# Shaping a minibinder for a Copia-like domain protein

Our target is a retrotransposon Copia-like N-terminal domain-containing protein from rosids.

Target sequence: MAPDNDAKPVDREKSSSTTDRDAYDSTDPYCIHHSDHPGMILASMPLTGDNYSTWSREVRISLSVKNKTGFIDGSIVKPSLTKKPIEYQRWQRCNDMILSWILNSLDPDLANSVIYAETAHEVWTDLKERFS

Starting binder: MKSKEEKKEELILIFEMLQTIRENLIYAIYYYLKYRKGGNKRDYIKAVFFLRLFFKDTITGFIIILVKAADN

Backbone model:
């Protein structure tokens, strides 16, 4: 039994262009769908330790659907802030969103242990080492 | 030296950064107030997370503005 937490401060709003921008460039890993928000929960049950195999599979599938697995597997590398500031801003927005989704999908005590991590990849690696 | 197109793109970047900073602060306040009403530990953790993002994004945004303005 695992109740979902309340998601976000703002209810989902229907914007005028709900599908056009996604259809335009769904292959860009930096593209964020307008329905994506930091309150989303990616797994049916929070990670408690003994459910790591199921939890990690659900999260990976959710991120794969959003073309975001590169942020957790290390294939999308943090750009140089000074040499590529525009790319860095786009990367940071995605990284922070994914961090919020992972935190929403953790048991609170686990979430508290990783809230200071800077990258989604670093959290993912830490959880894999601790529970896999 | 910058074209009109380049200046427009920089203004759009700055606007998007400011919106992100604003949203993180709003989420931090929202979860803090929700925590005060209900005492839920998860809401406190979310408030701290978004507050950290707010400060991080503010510093990063300042650096980006300096880099775009500087001659490096």
């Amino acid at each position: 039994m695992a109740p979902d937490n309340d998601a976000k401060p703002v209810d989902r709003e229907k914007s005028s262009s709900t599908t056009d921008r996604d259809a335009y460039d769904s292959t860009d890993p930096y593209c964020i769908h307008h329905s994506d928000h930091p309150g989303m929960i990616l797994a049916s049950m929070p990670l408690t330790g003994d459910n790591y195999s199921t939890w990690s599979r659900e999260v990976r599938i959710s991120l794969s659907v959003k073309n975001k697995t590169g942020f957790i597997d290390g294939s999308i590398v943090k750009p140089s802030l000074t040499k590529k500031p525009i790319e860095y801003q786009r990367w940071q927005r995605c990284n922070d969103m994914i961090l919020s989704w992972i935190l929403n999908s953790l048991d609170p005590d686990l979430a508290n242990s990783v809230i200071y991590a800077e990258t989604a990849h670093e959290v993912w690696t830490d959880l894999k080492e601790r529970f896999s | 030296m910058k074209s009109k197109e380049e200046k427009k793109e920089e203004l759009i970047l700055i606007f998007e950064m400011l919106q992100t900073i604003r949203e993180n602060l709003i989420y931090a306040i929202y979860y803090y107030l929700k925590y005060r009403k209900g005492g839920n530990k998860r809401d406190y953790i979310k408030a701290v997370f978004f507050l950290r993002l707010f400060f991080k994004d503010t510093i990063t945004g300042f650096i980006i503005i300096l880099v775009k303005a500087a001659d490096n």

Every structure and outcome here is a computed prediction, and none has been measured in an experiment.

## Candidate 1: L53F

We begin with L53F, in the binder's second helix, and it ranks far worse than the starting design, which remains our template. Leucine rests against the target's D96, while phenylalanine touches both D96 and L99. Meanwhile, binder K46 loses its hydrogen bond to target N104. Why would extra contact hurt? Perhaps the rigid ring is too bulky to sit comfortably against this target helix.

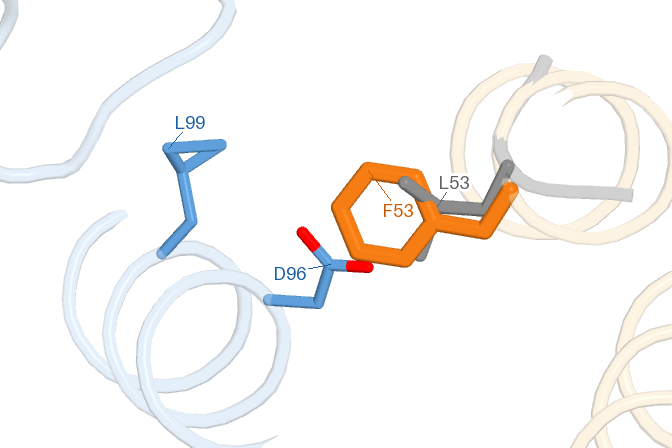
L53F beside target D96 and L99, with the old side chain in gray, the new one in orange and target residues in blue. These views use one predicted model apiece and draw its polar contacts as dashes; the text goes by what most predictions agree on, which may be fewer bonds.

## Candidate 2: Y27N

Y27N, in the first helix, ranks about the same, so we keep the template. Tyrosine lies against target P38; the smaller asparagine instead meets P9 and hydrogen-bonds to the backbone of V10, apparently an even trade. Binder K46 again lets go of target N104, so that loss alone is unlikely to explain candidate 1.

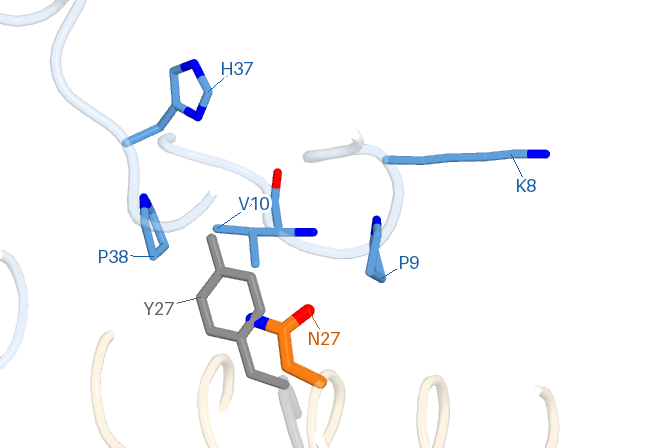
Y27N among target P9, V10 and P38.

## Candidate 3: Y30M

A turn further along, Y30M leaves the ranking essentially unchanged and is set aside. Tyrosine touches target K8 and hydrogen-bonds to its backbone, whereas methionine has no hydroxyl and finds no lasting partner. This link to the target's N-terminal stretch seems dispensable.

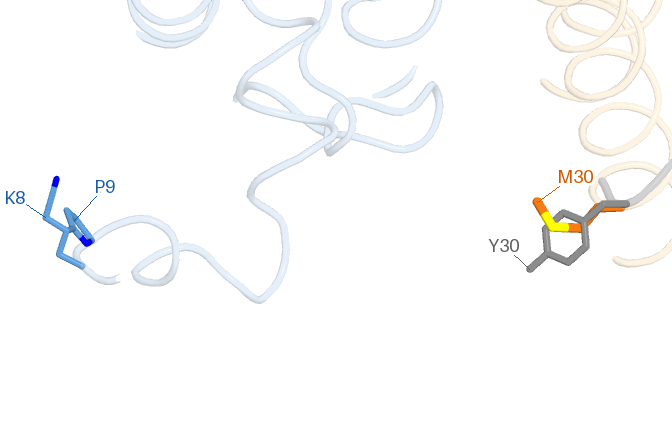
Y30M near target K8 and P9.

## Candidate 4: R52S

Back on the second helix, R52S ranks about level with the template, which stays. Serine gives up arginine's hydrogen bond to the backbone of target Y116 but still touches that residue. A long, positive side chain appears unnecessary beside this loop.

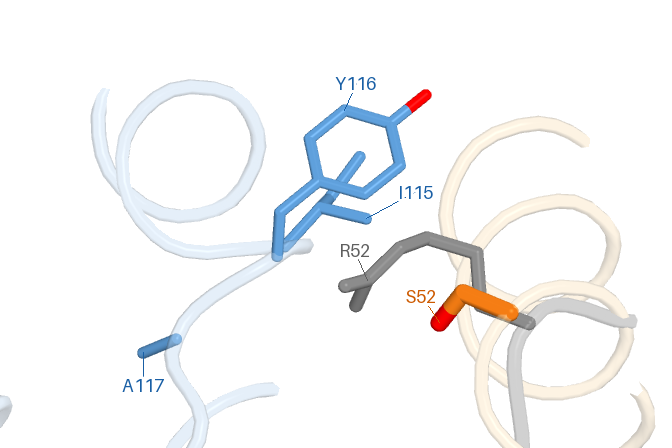
R52S alongside target I115, Y116 and A117.

## Candidate 5: I45M/F50Y/R52E

With I45M/F50Y/R52E, all in the second helix, the design ranks far worse and is dropped. Methionine keeps only target N112 from a patch that also included P108 and A111. Tyrosine adds a hydrogen bond to the backbone of target P38, while glutamate loses hold of Y116. The whole binder shifts, and its K41 loses a salt bridge to target D109. We cannot pin this on any single mutation.

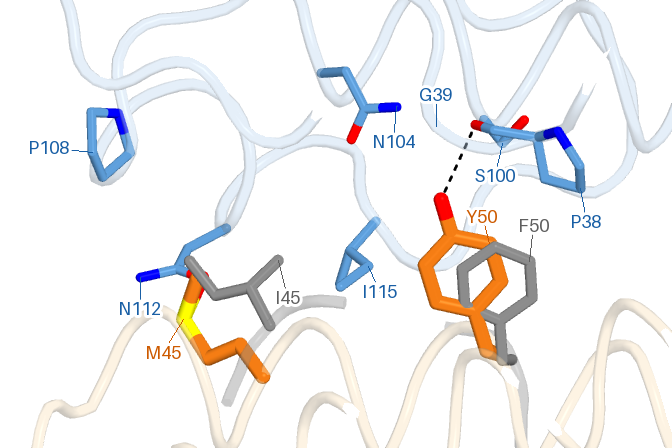
I45M/F50Y with target P38, S100, P108 and N112.

## Candidate 6: K46R

Next comes K46R, which makes no real difference to the ranking or to our choice of template. Arginine preserves both the positive charge and the hydrogen bond from the second helix to target N104, so it probably does much the same job as lysine.

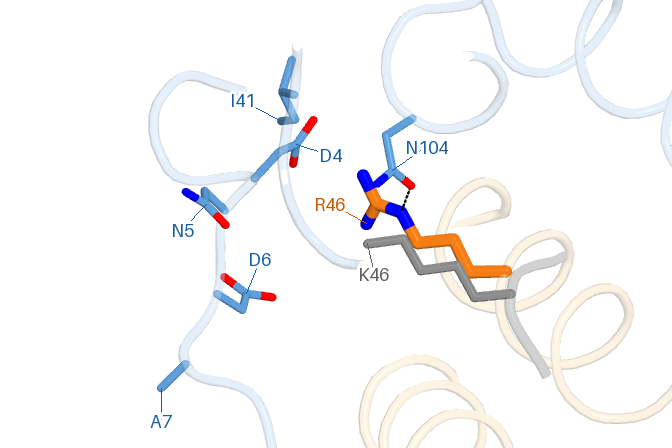
K46R with target N104 and the stretch from D4 to A7.

## Candidate 7: Y31S/I45V/I63V

Y31S/I45V/I63V ranks neither better nor worse, and the template holds. In the first helix, serine loses tyrosine's hydrogen bond to the backbone of target A7. In the second, binder V45 sits against target A111, N112 and I115, and binder V63 still reaches target L81. Slightly smaller hydrophobic side chains seem adequate at both sites.

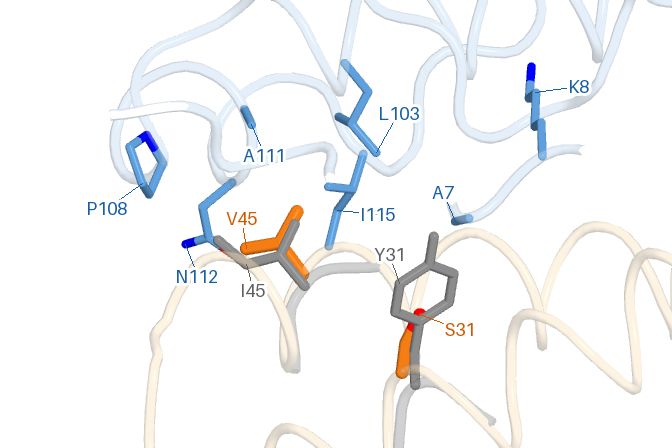
Y31S/I45V with target A7, A111, N112 and I115.

## Candidate 8: D57Y

D57Y, in the second helix, ranks better and becomes the new template. The aspartate hydrogen-bonds to target Q92, but it also puts a negative charge close to the target's negative D96. Tyrosine lies against both residues, hydrogen-bonding to D96 and to the backbone of Q92.

The likely lesson is that a repelling neighbour has become a partner, although we cannot separate removing the charge from adding the ring. Elsewhere, binder R52 gains a salt bridge to target E118.

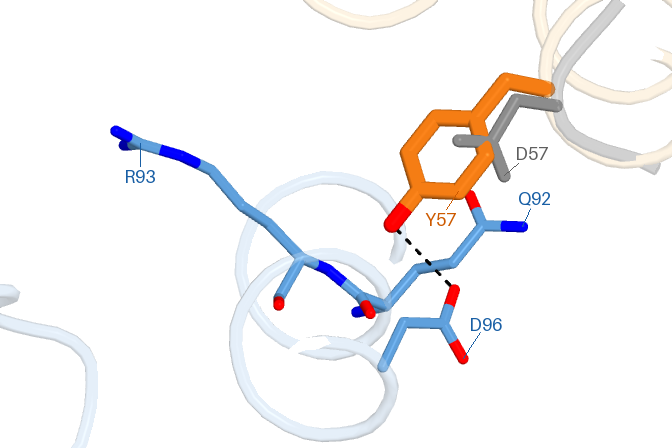
D57Y beside target Q92, R93 and D96.

## Candidate 9: M17W/Q19M/K34Y

Against this template, M17W/Q19M/K34Y ranks about the same and is not kept. All three mutations lie in the first helix. Tryptophan, despite its size, loses methionine's contact with target Q89. Binder positions 19 and 34 have no stable partner on the target before or after, which may be why so little changes.

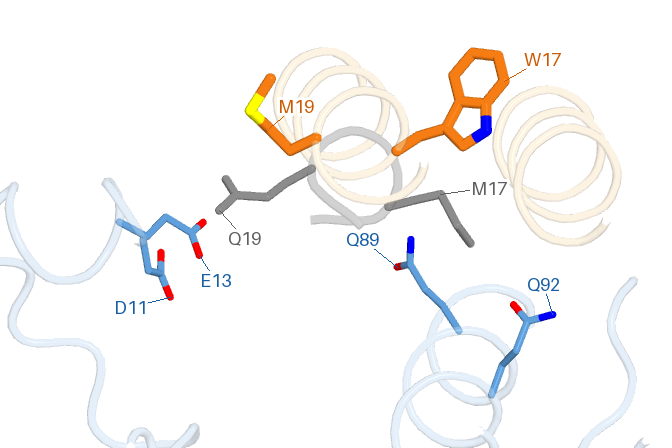
M17W/Q19M with target D11, E13, Q89 and Q92.

## Candidate 10: R22Q/Y27F/K56E

The combination R22Q/Y27F/K56E ranks worse, so the template stands. Binder position 22 has no regular contact either way, and phenylalanine at 27 loses tyrosine's contacts with target A7 and P38. On the second helix, K56 touches target Q92 and forms a salt bridge with D96; glutamate sets a like charge beside D96 instead. That reversal is our leading suspect, though this candidate does not isolate it.

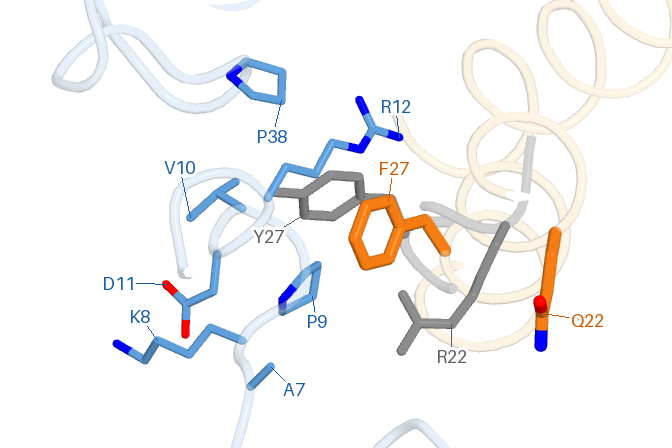
R22Q/Y27F with target P38 and the stretch from A7 to R12.

## Candidate 11: L13T

With L13T the ranking hardly moves, and we stay with leucine. Threonine is smaller and more polar, yet it meets the same target residues, I86 and Q89. This spot on the first helix apparently does not need leucine's full bulk.

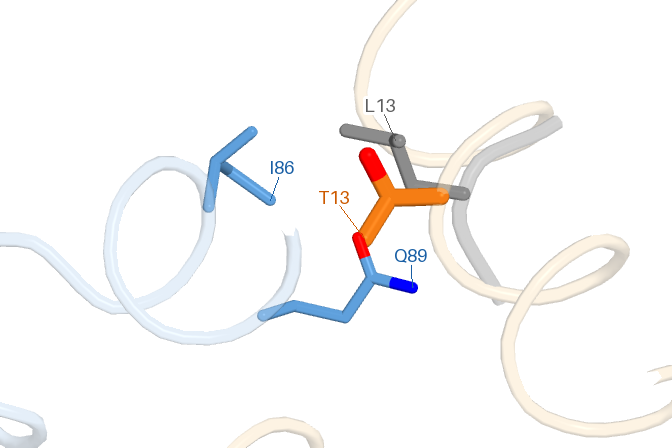
L13T next to target I86 and Q89.

## Candidate 12: I63W

Toward the end of the second helix, I63W ranks worse and is left behind. Tryptophan touches target L81 just as isoleucine does, but binder V67, a turn away, loses contact with target T82. The large ring may prop this end of the helix away from the target's loop, which would fit the earlier tolerance of valine.

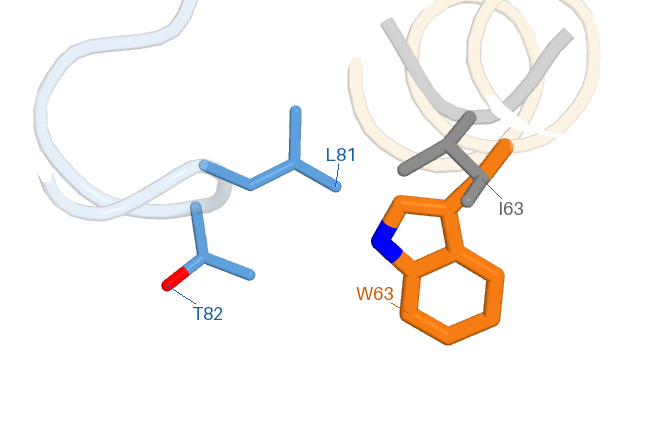
I63W beside target L81 and T82.

## Candidate 13: I12E/M17I/K46L

Now take I12E/M17I/K46L. It ranks better, and all three mutations enter the template. In the first helix, position 12 has no persistent target contact in either form, and isoleucine at 17 keeps methionine's contact with target Q89.

The clearest change is at binder position 46, where the template's lysine only grazes target N104 and leucine settles against both L103 and N104. Binder R42 also comes to rest against target N104, though it and binder R52 give up some hydrogen bonds to the target's backbone. Added hydrophobic packing is a plausible explanation, but the credit belongs to the set.

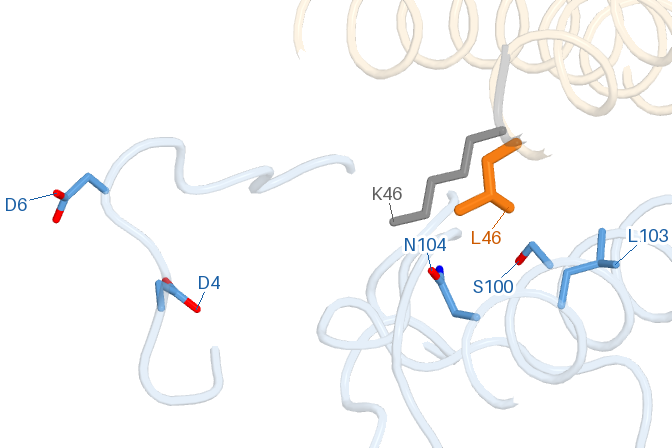
K46L near target S100, L103 and N104.

## Candidate 14: L13T/K56R/A69I

L13T/K56R/A69I ranks worse than the updated template and goes no further. Threonine again keeps target I86 and Q89, and binder position 69 has no consistent contact either way. Arginine retains the positive charge at 56, yet leaves target Q92 and D96 and merely brushes E118. New contacts from the first helix to target V10 and R12 do not make up the difference. Since L13T alone was neutral earlier, the lost salt bridge to D96 is the likelier cause.

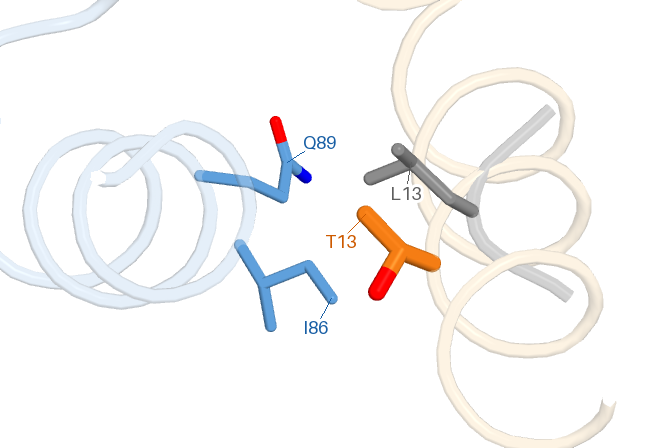
L13T with target I86 and Q89.

## Candidate 15: L13M/K41N/I45S

For L13M/K41N/I45S, the ranking is roughly a tie, and the template is unchanged. Methionine keeps target I86 but loses Q89. Asparagine stays against target P108 without lysine's salt bridge to D109. Serine covers less of the target than isoleucine, but touches A111 and hydrogen-bonds to the backbone of N112. New packing by the binder's nearby N40 and R42 may offset these losses.

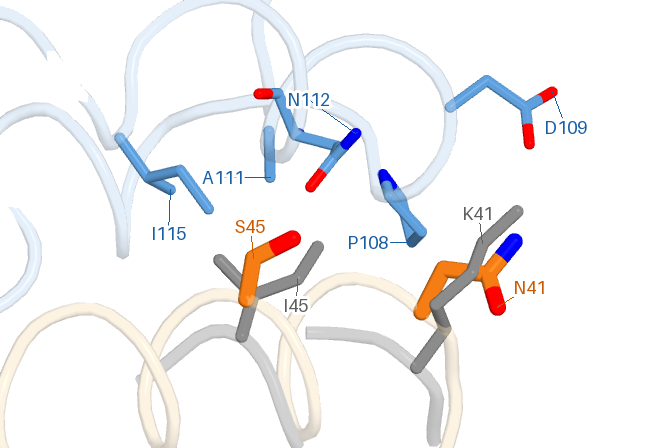
K41N/I45S among target P108, D109, A111, N112 and I115.

## Candidate 16: K56N

On its own, K56N ranks far worse, so lysine stays. The short, neutral asparagine loses both the contact with target Q92 and the salt bridge to D96, with no other contacts changing. This isolates position 56 and supports our suspicion about candidates 10 and 14: lysine's charge, reach and shape together seem to suit this site.

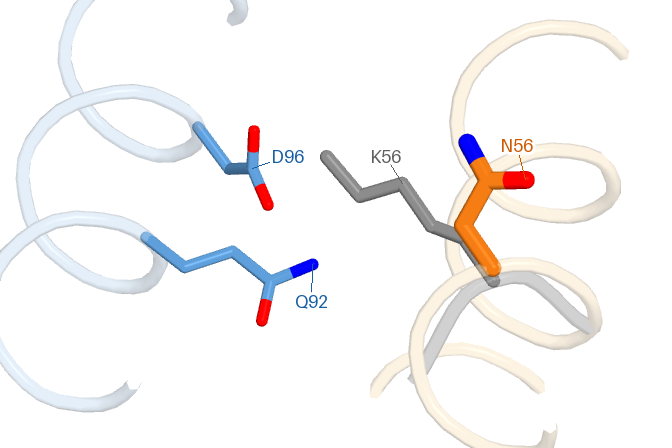
K56N beside target Q92 and D96.

## What this target wants from a binder

The best design is candidate 13, which carries I12E/M17I/K46L/D57Y relative to the start. It ranks far better than the starting design, and its interface is predicted with confidence.

Final binder: MKSKEEKKEELELIFEILQTIRENLIYAIYYYLKYRKGGNKRDYILAVFFLRLFFKYTITGFIIILVKAADN

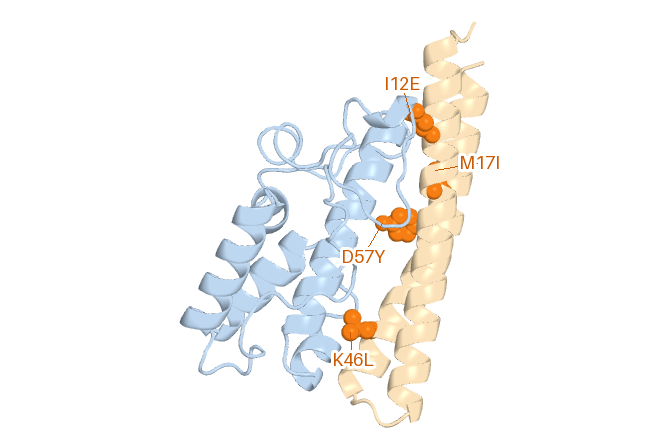
The whole final complex, with the target in pale blue, the binder in pale orange and side chains that differ from the start as orange spheres.

The binder's second helix carries most of the modelled interface, and the clearest preferences surround the target's Q92 and D96. There, the predictions favor lysine at binder position 56 to pair with the acid, tyrosine at 57 to pack and hydrogen-bond, and leucine over phenylalanine at 53.

On either side, they favor hydrophobic side chains of moderate size: isoleucine or valine at 63 against target L81, and leucine at 46 against target L103 and N104, though that leucine arrives with other mutations. Binder F49 covers target L99, S100 and L103, and binder T60 hydrogen-bonds to target Q92, but neither is ever varied, so their importance is untested. Binder positions 13, 27, 30 and 52 each accept a single substitution with little effect, and 41 and 45 accept smaller residues in combination.

For stronger predicted binding, avoid negative charge beside target D96, avoid bulky rings at binder positions 53 and 63, and keep the lysine at 56, where even arginine fails to hold the salt bridge.